# Editing a minibinder against a cyanobacterial glycosyl transferase

The target is a family 1 glycosyl transferase from Cyanophyceae.

Target sequence: MIAYRRAKKLFEYRTPNDSFSRLAQISQQPATFEFPRKQLPLQFYFCGPLHDLSGPQAIDFPFEKLTDQPLIYMSLGTIQNRPLQFYEMIATACASLEVQLVISLGGSTQLSQLPSLPGSPIVVKFAPQLALIRRSDLVITHGGLNTTLESLAHGVPLIAIPITNDQPGVAARIEWTKVGEFLSVSQVNGQNLQQKIRQVLTDPKYQQKARQMQKDIQSSGGVKFAVDIIERAAATGKAVQSRSPD

Starting binder: SRIEEVIKELILQGKLKEALEYSKSQNPDGDVNFKRVVKVLREMVMEGDITLQQFDYAAGKAYEFFILN

Structure prediction before any mutation:
Amino acid sequence: MIAYRRAKKLFEYRTPNDSFSRLAQISQQPATFEFPRKQLPLQFYFCGPLHDLSGPQAIDFPFEKLTDQPLIYMSLGTIQNRPLQFYEMIATACASLEVQLVISLGGSTQLSQLPSLPGSPIVVKFAPQLALIRRSDLVITHGGLNTTLESLAHGVPLIAIPITNDQPGVAARIEWTKVGEFLSVSQVNGQNLQQKIRQVLTDPKYQQKARQMQKDIQSSGGVKFAVDIIERAAATGKAVQSRSPD
Amino acid sequence: SRIEEVIKELILQGKLKEALEYSKSQNPDGDVNFKRVVKVLREMVMEGDITLQQFDYAAGKAYEFFILN
């Protein structure tokens, strides 16, 4: 925990013009989540996730309401446009499947703004996300890298519905590595989403790929490796060169 | 395809907006265009033609252009 926070503060990846980044470039991804690239810089390192992927969160959740049905955990971050319509479409798609849906709204959407949703999903403002992911068969996300890595760290496949920022690029990697599927916001409707949910839940390839990615994350060096690279760069003032990726 | 080669050439010249507009001129479907452009960008990353950061930036801009607008 403390080493992770130290490393994160020391390496604020703001721009490629950061003079410290010319000495070392650190990715929170395992190498196998990235497109294989010719001519990757020798100072580029795949350290795996740098944030805490374990431990309980002090957030109340009615775990006693969870059943033996396949569990879908959904967190889409802040949805500025069409939040009710979007949640309604997803709930409708899940209501005709034999699954249980948990929706985390985040800080910007109020529970009072949601009508009764089809299928009676468990809807909360804040969720103990790691605990729910650990219990999930599928995570539906906007494609933020942190949630994606949390899901993969627990061997759980994803459906990405990118909204903005780096999310389309993360979604492209999810699809490419076959740890999940992706739908653009323009493609989300009850039929398309339901088809993707069935595909990811029933084709064993997605879980198998997500579990392999879990192993790849476990074998990554994490915060300890990242701090070592940073300390070596700081001590020498020279680029810390890596070996070629496996 | 020849469409993909034109998109790639424009991106290599630093003309991302023009590449997106060209792709749209060939097919109005935003989802088809987004997937096509992402495919080109991914291939360019793998060949070493663009960086990982350039991929993420360009994929985000393509999504804004074809899907969000």
């Amino acid at each position: 925990m403390i080493a992770y926070r130290r490393a994160k503060k020391l390496f604020e990846y703001r721009t490629p013009n950061d003079s410290f980044s010319r000495l070392a470039q650190i990715s929170q991804q395992p190498a196998t989540f990235e497109f294989p690239r010719k001519q990757l810089p020798l100072q580029f390192y795949f350290c795996g996730p740098l944030h805490d992927l374990s431990g309980p969160q002090a957030i109340d959740f009615p775990f006693e309401k969870l059943t033996d049905q396949p569990l879908i955990y959904m967190s889409l971050g802040t949805i500025q446009n069409r939040p009710l319509q979007f949640y309604e479409m997803i709930a409708t798609a899940c209501a005709s499947l034999e699954v249980q849906l948990v929706i985390s709204l985040g800080g910007s959407t109020q529970l009072s703004q949601l009508p009764s949703l089809p299928g009676s999903p468990i809807v909360v403002k804040f969720a103990p996300q790691l605990a729910l992911i650990r219990r999930s068969d599928l995570v539906i996300t906007h494609g933020g890298l942190n949630t994606t890595l949390e899901s993969l760290a627990h061997g759980v496949p994803l459906i990405a519905i990118p909204i903005t920022n780096d999310q389309p690029g993360v979604a492209a990697r999810i699809e490419w590595t076959k740890v999940g599927e992706f739908l653009s916001v323009s493609q989300v409707n009850g039929q398309n989403l339901q088809q993707k949910i069935r595909q990811v839940l029933t084709d064993p390839k997605y879980q198998q790929k997500a579990r392999q990615m879990q192993k790849d994350i476990q074998s990554s060096g994490g915060v300890k490796f990242a701090v070592d690279i940073i300390e070596r760069a700081a001590a020498t003032g020279k680029a810390v060169q890596s070996r070629s990726p496996d | 395809s020849r469409i993909e080669e034109v998109i790639k050439e424009l991106i290599l010249q630093g003309k991302l907006k023009e590449a997106l507009e060209y792709s749209k001129s060939q097919n109005p479907d935003g989802d088809v265009n987004f997937k096509r452009v992402v495919k080109v960008l991914r291939e360019m990353v793998m060949e070493g033609d663009i960086t990982l950061q350039q991929f993420d930036y360009a994929a985000g801009k393509a999504y804004e252009f074809f899907i969000l607008n």

All structures and binding effects here are predicted by computer, not measured in a laboratory.

## Design 1: R42F and A59L

Problem: Are R42F and A59L together harmful or helpful to predicted binding?

Solution: Harmful, apparently. In binder helix 3, F42 touches target F35 and W176, as arginine does. In helix 4, L59 presses against target P168, which alanine only grazes. The binder repositions, and its F34, V45 and F55 lose hydrophobic contacts. Added bulk may be responsible, but neither edit is isolated. The starting binder remains the parent sequence.

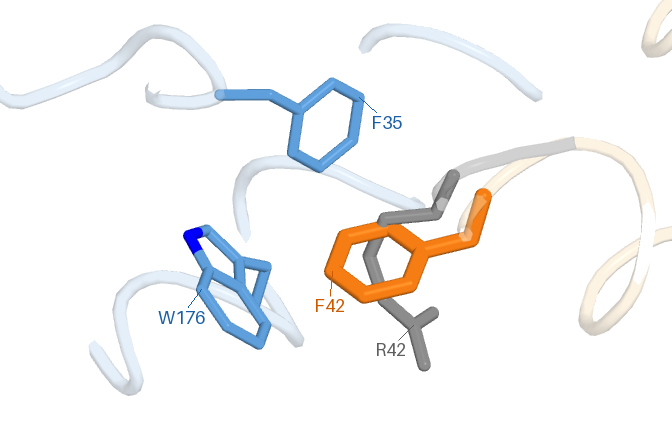
R42F near target F35 and W176, with the old side chain gray, the new one orange and target residues blue. Only one of the repeated predictions is pictured each time, with dashes for its possible hydrogen bonds; the discussion ignores those that don't recur across predictions.

## Design 2: L52E

Problem: Is the L52E variant predicted to be a poorer binder than the parent sequence?

Solution: No, a better one. Leucine in helix 4 lies against target E34, R37 and F44. Glutamate gives up F44 but forms a salt bridge with R37, which seems to outweigh the nearby negative charge of E34. L52E is carried forward.

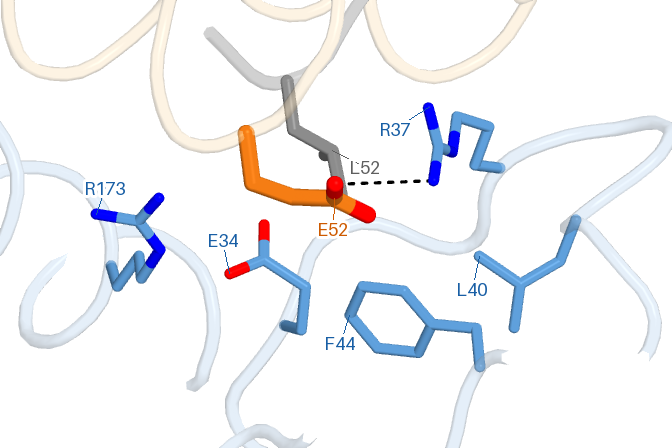
L52E among target E34, R37 and F44.

## Design 3: A59V

Problem: What is the predicted binding consequence of A59V?

Solution: None. Valine makes fuller contact with target P168 than alanine does, but binder F34 loses that same proline and binder F55 loses target G169. The changes may cancel. The parent sequence stays.

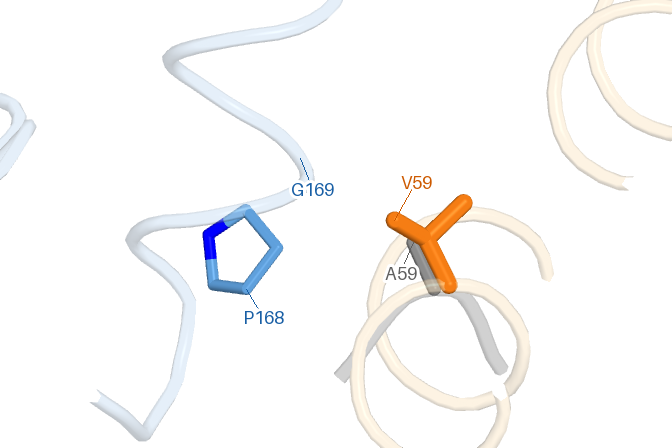
A59V beside target P168 and G169.

## Design 4: D56R

Problem: Does D56R leave predicted binding increased, decreased or unchanged?

Solution: Greatly decreased. Aspartate in helix 4 forms a salt bridge with target R173. Arginine pairs with target D166 instead, but brings positive charge close to R173. Binder E52 switches from target R37 to R173, and binder F55 loses target A172 and R173. The charge reversal seems to unsettle the whole patch, and it is dropped.

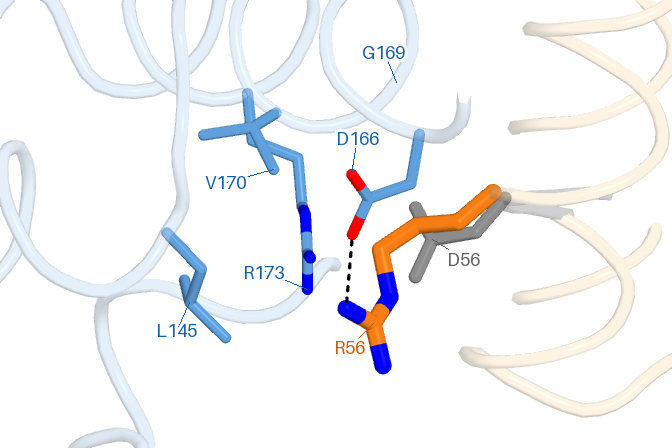
D56R near target D166 and R173.

## Design 5: K35R and A59V

Problem: Are K35R and A59V together harmful or helpful in the prediction?

Solution: Helpful, apparently. In binder helix 3, R35 keeps lysine's salt bridge with target E175, while also lying against target F182 and hydrogen bonding to its backbone. V59 again meets target P168. Since A59V alone makes little difference, the gain probably comes from arginine's broad, hydrogen-bonding tip, though cooperation is possible. Both edits join L52E in the parent sequence.

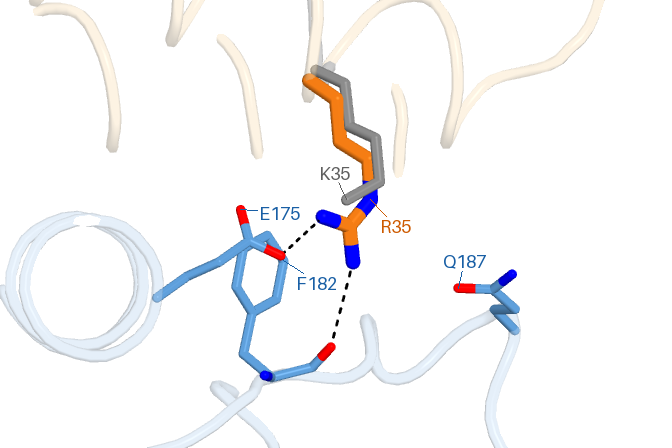
K35R beside target E175 and F182.

## Design 6: R35E

Problem: Is the R35E variant expected to bind more poorly than the parent sequence?

Solution: Yes, more poorly. Glutamate loses arginine's links to target E175 and F182 and finds no lasting replacement. An acid cannot pair with E175 and probably repels it. R35 stays.

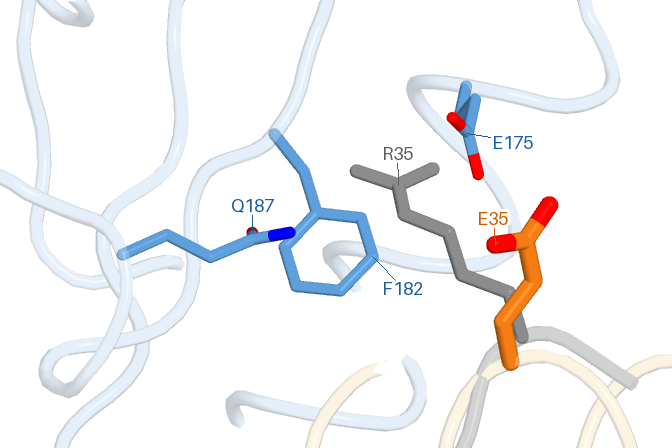
R35E near target E175 and F182.

## Design 7: I67V

Problem: Which word describes the computed binding consequence of I67V?

Solution: None. Near the end of helix 4, valine touches target S184 and S186 just as isoleucine does, so the extra carbon appears dispensable. The parent sequence keeps I67.

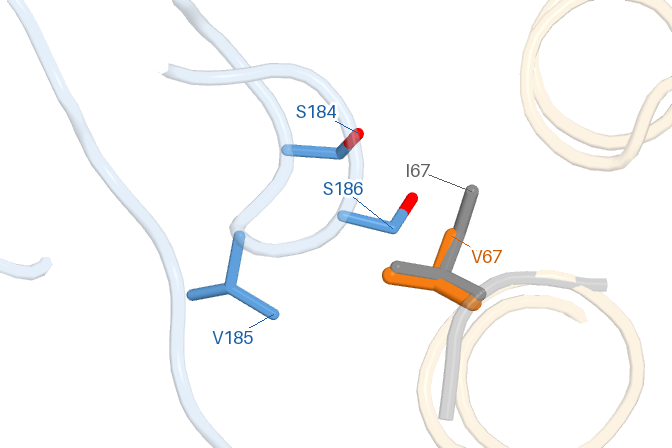
I67V beside target S184, V185 and S186.

## Design 8: L16R

Problem: Is modelled binding increased, decreased or unchanged by L16R?

Solution: Essentially unchanged. Leucine in helix 2 only brushes target L10, and arginine finds no regular partner, suggesting a peripheral position. The edit is not kept.

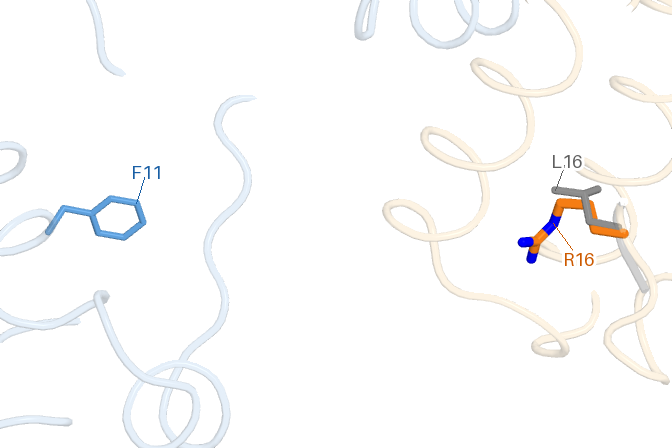
L16R with target F11.

## Design 9: D49V

Problem: Is D49V predicted to be harmful or helpful?

Solution: Neither, apparently. In the loop between helices 3 and 4, neither aspartate nor valine consistently reaches the target. Binder Y57 gains a contact with target L10, without evident benefit. D49 stays.

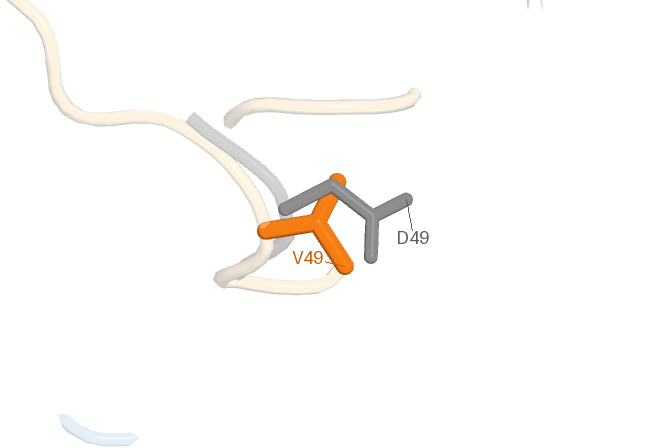
D49V, with no target residue close enough to draw.

## Design 10: D56N and V59F

Problem: With D56N and V59F, is the variant a poorer predicted binder than the parent sequence?

Solution: Yes, far poorer. Its placement on the target is too uncertain to read contacts from. Asparagine lacks the charge that pairs D56 with target R173, and phenylalanine may be too large for valine's place against target P168. Either or both could matter, and neither is kept.

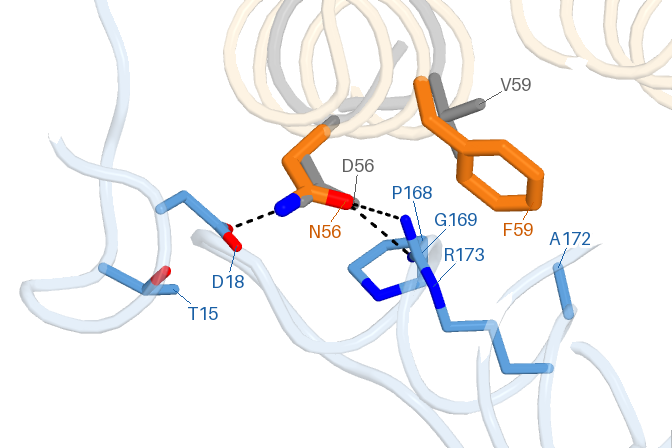
V59F and D56N near target P168, G169 and R173.

## Design 11: L12A and I67M

Problem: What do L12A and I67M mean for predicted binding?

Solution: Decline. In helix 1, alanine gives up leucine's faint contact with target R6 and A7. M67 still touches target S184, but meets S186 through a backbone hydrogen bond instead of packing. Binder D31 loses its hydrogen bond to S184, and binder F34 loses target P168. These losses may explain the result, though they cannot be assigned to either edit. Both edits are dropped.

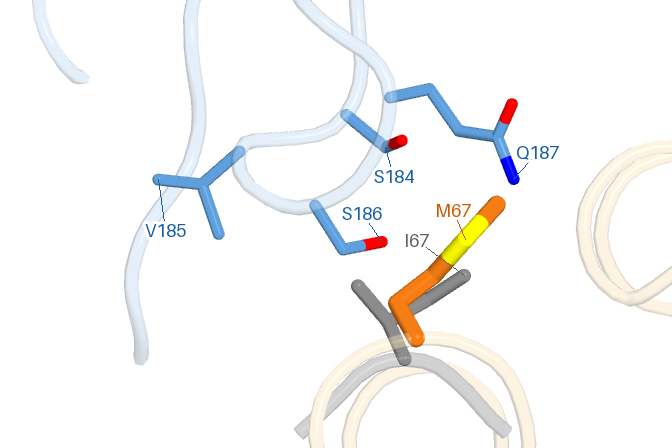
I67M beside target S184, S186 and Q187.

## Design 12: E52R

Problem: Should the predicted effect of E52R on binding be classed as increased, decreased or unchanged?

Solution: Decreased. Arginine trades the salt bridge with target R37 for one with target E34, and sits close to positively charged target R173. Binder T51 loses R37, and binder F55 loses R173. With those two target arginines nearby, an acid seems the better fit. E52 stays.

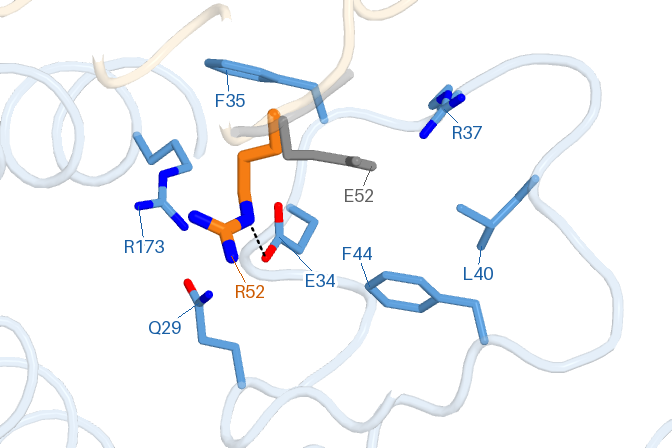
E52R among target E34, R37 and R173.

## Design 13: Q54H and F55W

Problem: Are Q54H and F55W together harmful or helpful to modelled binding?

Solution: Very harmful, apparently. In helix 4, histidine loses glutamine's contact with target F11. Tryptophan keeps phenylalanine's contacts with target F35 and A172 and hydrogen bonds to the backbone of G169, but loses R173. Binder R35 also loses its hydrogen bond to target F182. The larger ring may fit badly, although histidine could share the blame. The parent sequence stands.

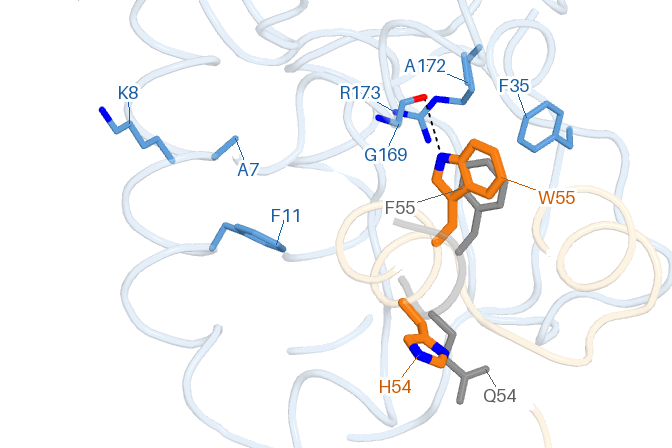
F55W and Q54H near target F11, F35, G169, A172 and R173.

## Design 14: R42W and E52M

Problem: Do R42W and E52M give a poorer predicted binder than the parent sequence?

Solution: Yes, a poorer one. W42 adds target A172 to arginine's contacts with F35 and W176. M52 reaches target L40 and F44 but cannot form the salt bridge with R37. Losing that charge pair is a plausible cause, consistent with leucine's showing there, but tryptophan's part is unresolved. Neither edit is kept.

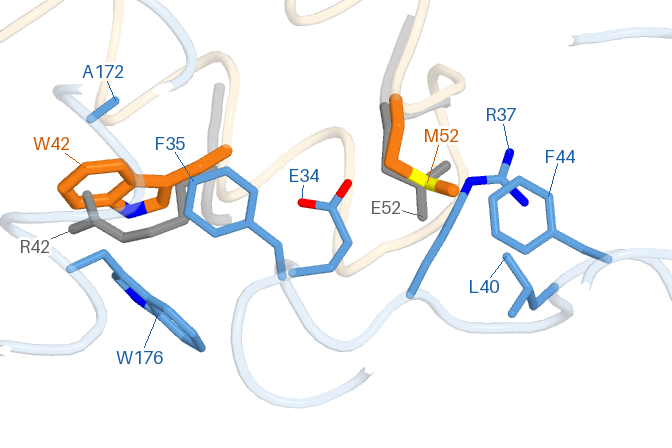
E52M and R42W near target F35, R37, F44 and W176.

## Design 15: F55D

Problem: What verdict describes the predicted binding consequence of F55D?

Solution: Decline, and a steep one. Phenylalanine nestles against target F35, A172 and R173, whereas aspartate holds none of them, despite R173's opposite charge. The binder moves, and its V45 and T51 lose target R37. The ring appears to be a hydrophobic anchor, and F55 stays.

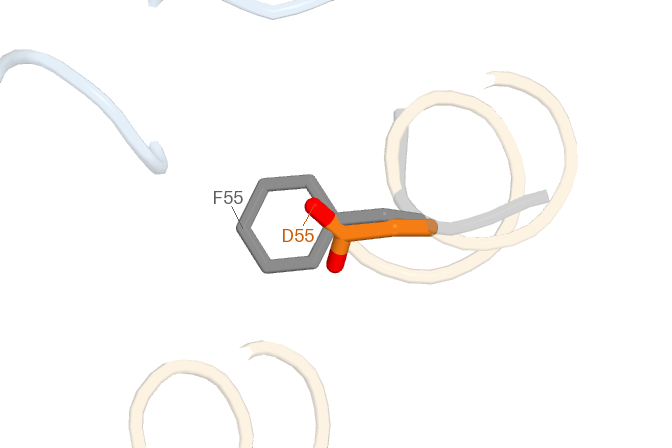
F55D, with the old binder laid onto the new pose and no target residue close enough to draw.

## The overall best design

Design 5, carrying K35R, L52E and A59V, is the best. It has a confidently modelled interface and is predicted to bind far better than the starting binder.

Final sequence: SRIEEVIKELILQGKLKEALEYSKSQNPDGDVNFRRVVKVLREMVMEGDITEQQFDYAVGKAYEFFILN

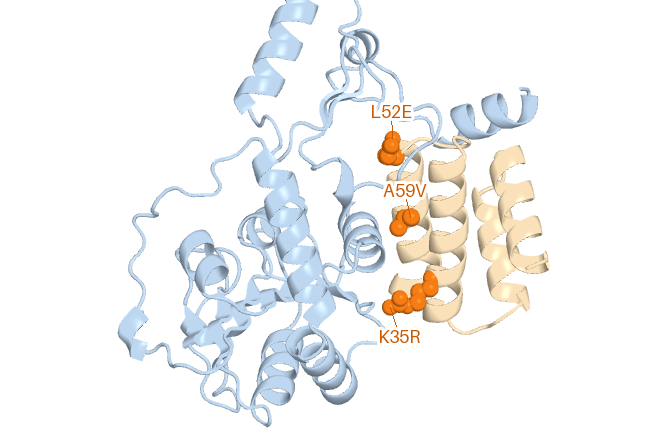
The final complex, with the target pale blue, the binder pale orange and side chains that differ from the start as orange spheres.

## What this target wants from a binder

The predictions favor an interface carried by binder helices 3 and 4, with well-placed charges around a hydrophobic anchor. They favor arginine at binder position 35 for target E175 and F182, glutamate at 52 for target R37, aspartate at 56 for target R173, and phenylalanine at 55 against target F35, A172 and R173.

Alanine or valine suits position 59, and isoleucine or valine suits 67, while the edits at 16 and 49 matter little. Binder D31, F34 and Y63 engage the target around P168, F182 and S184, and binder V45 and M46 meet its loop from F35 to K38, but their alternatives are untested.

The predictions argue against reversing the charge at 35, 52 or 56, or replacing the ring at 55 with an acid. Aromatics at 42, tryptophan at 55 and larger residues at 59 also warrant caution, though each is tested only alongside another edit.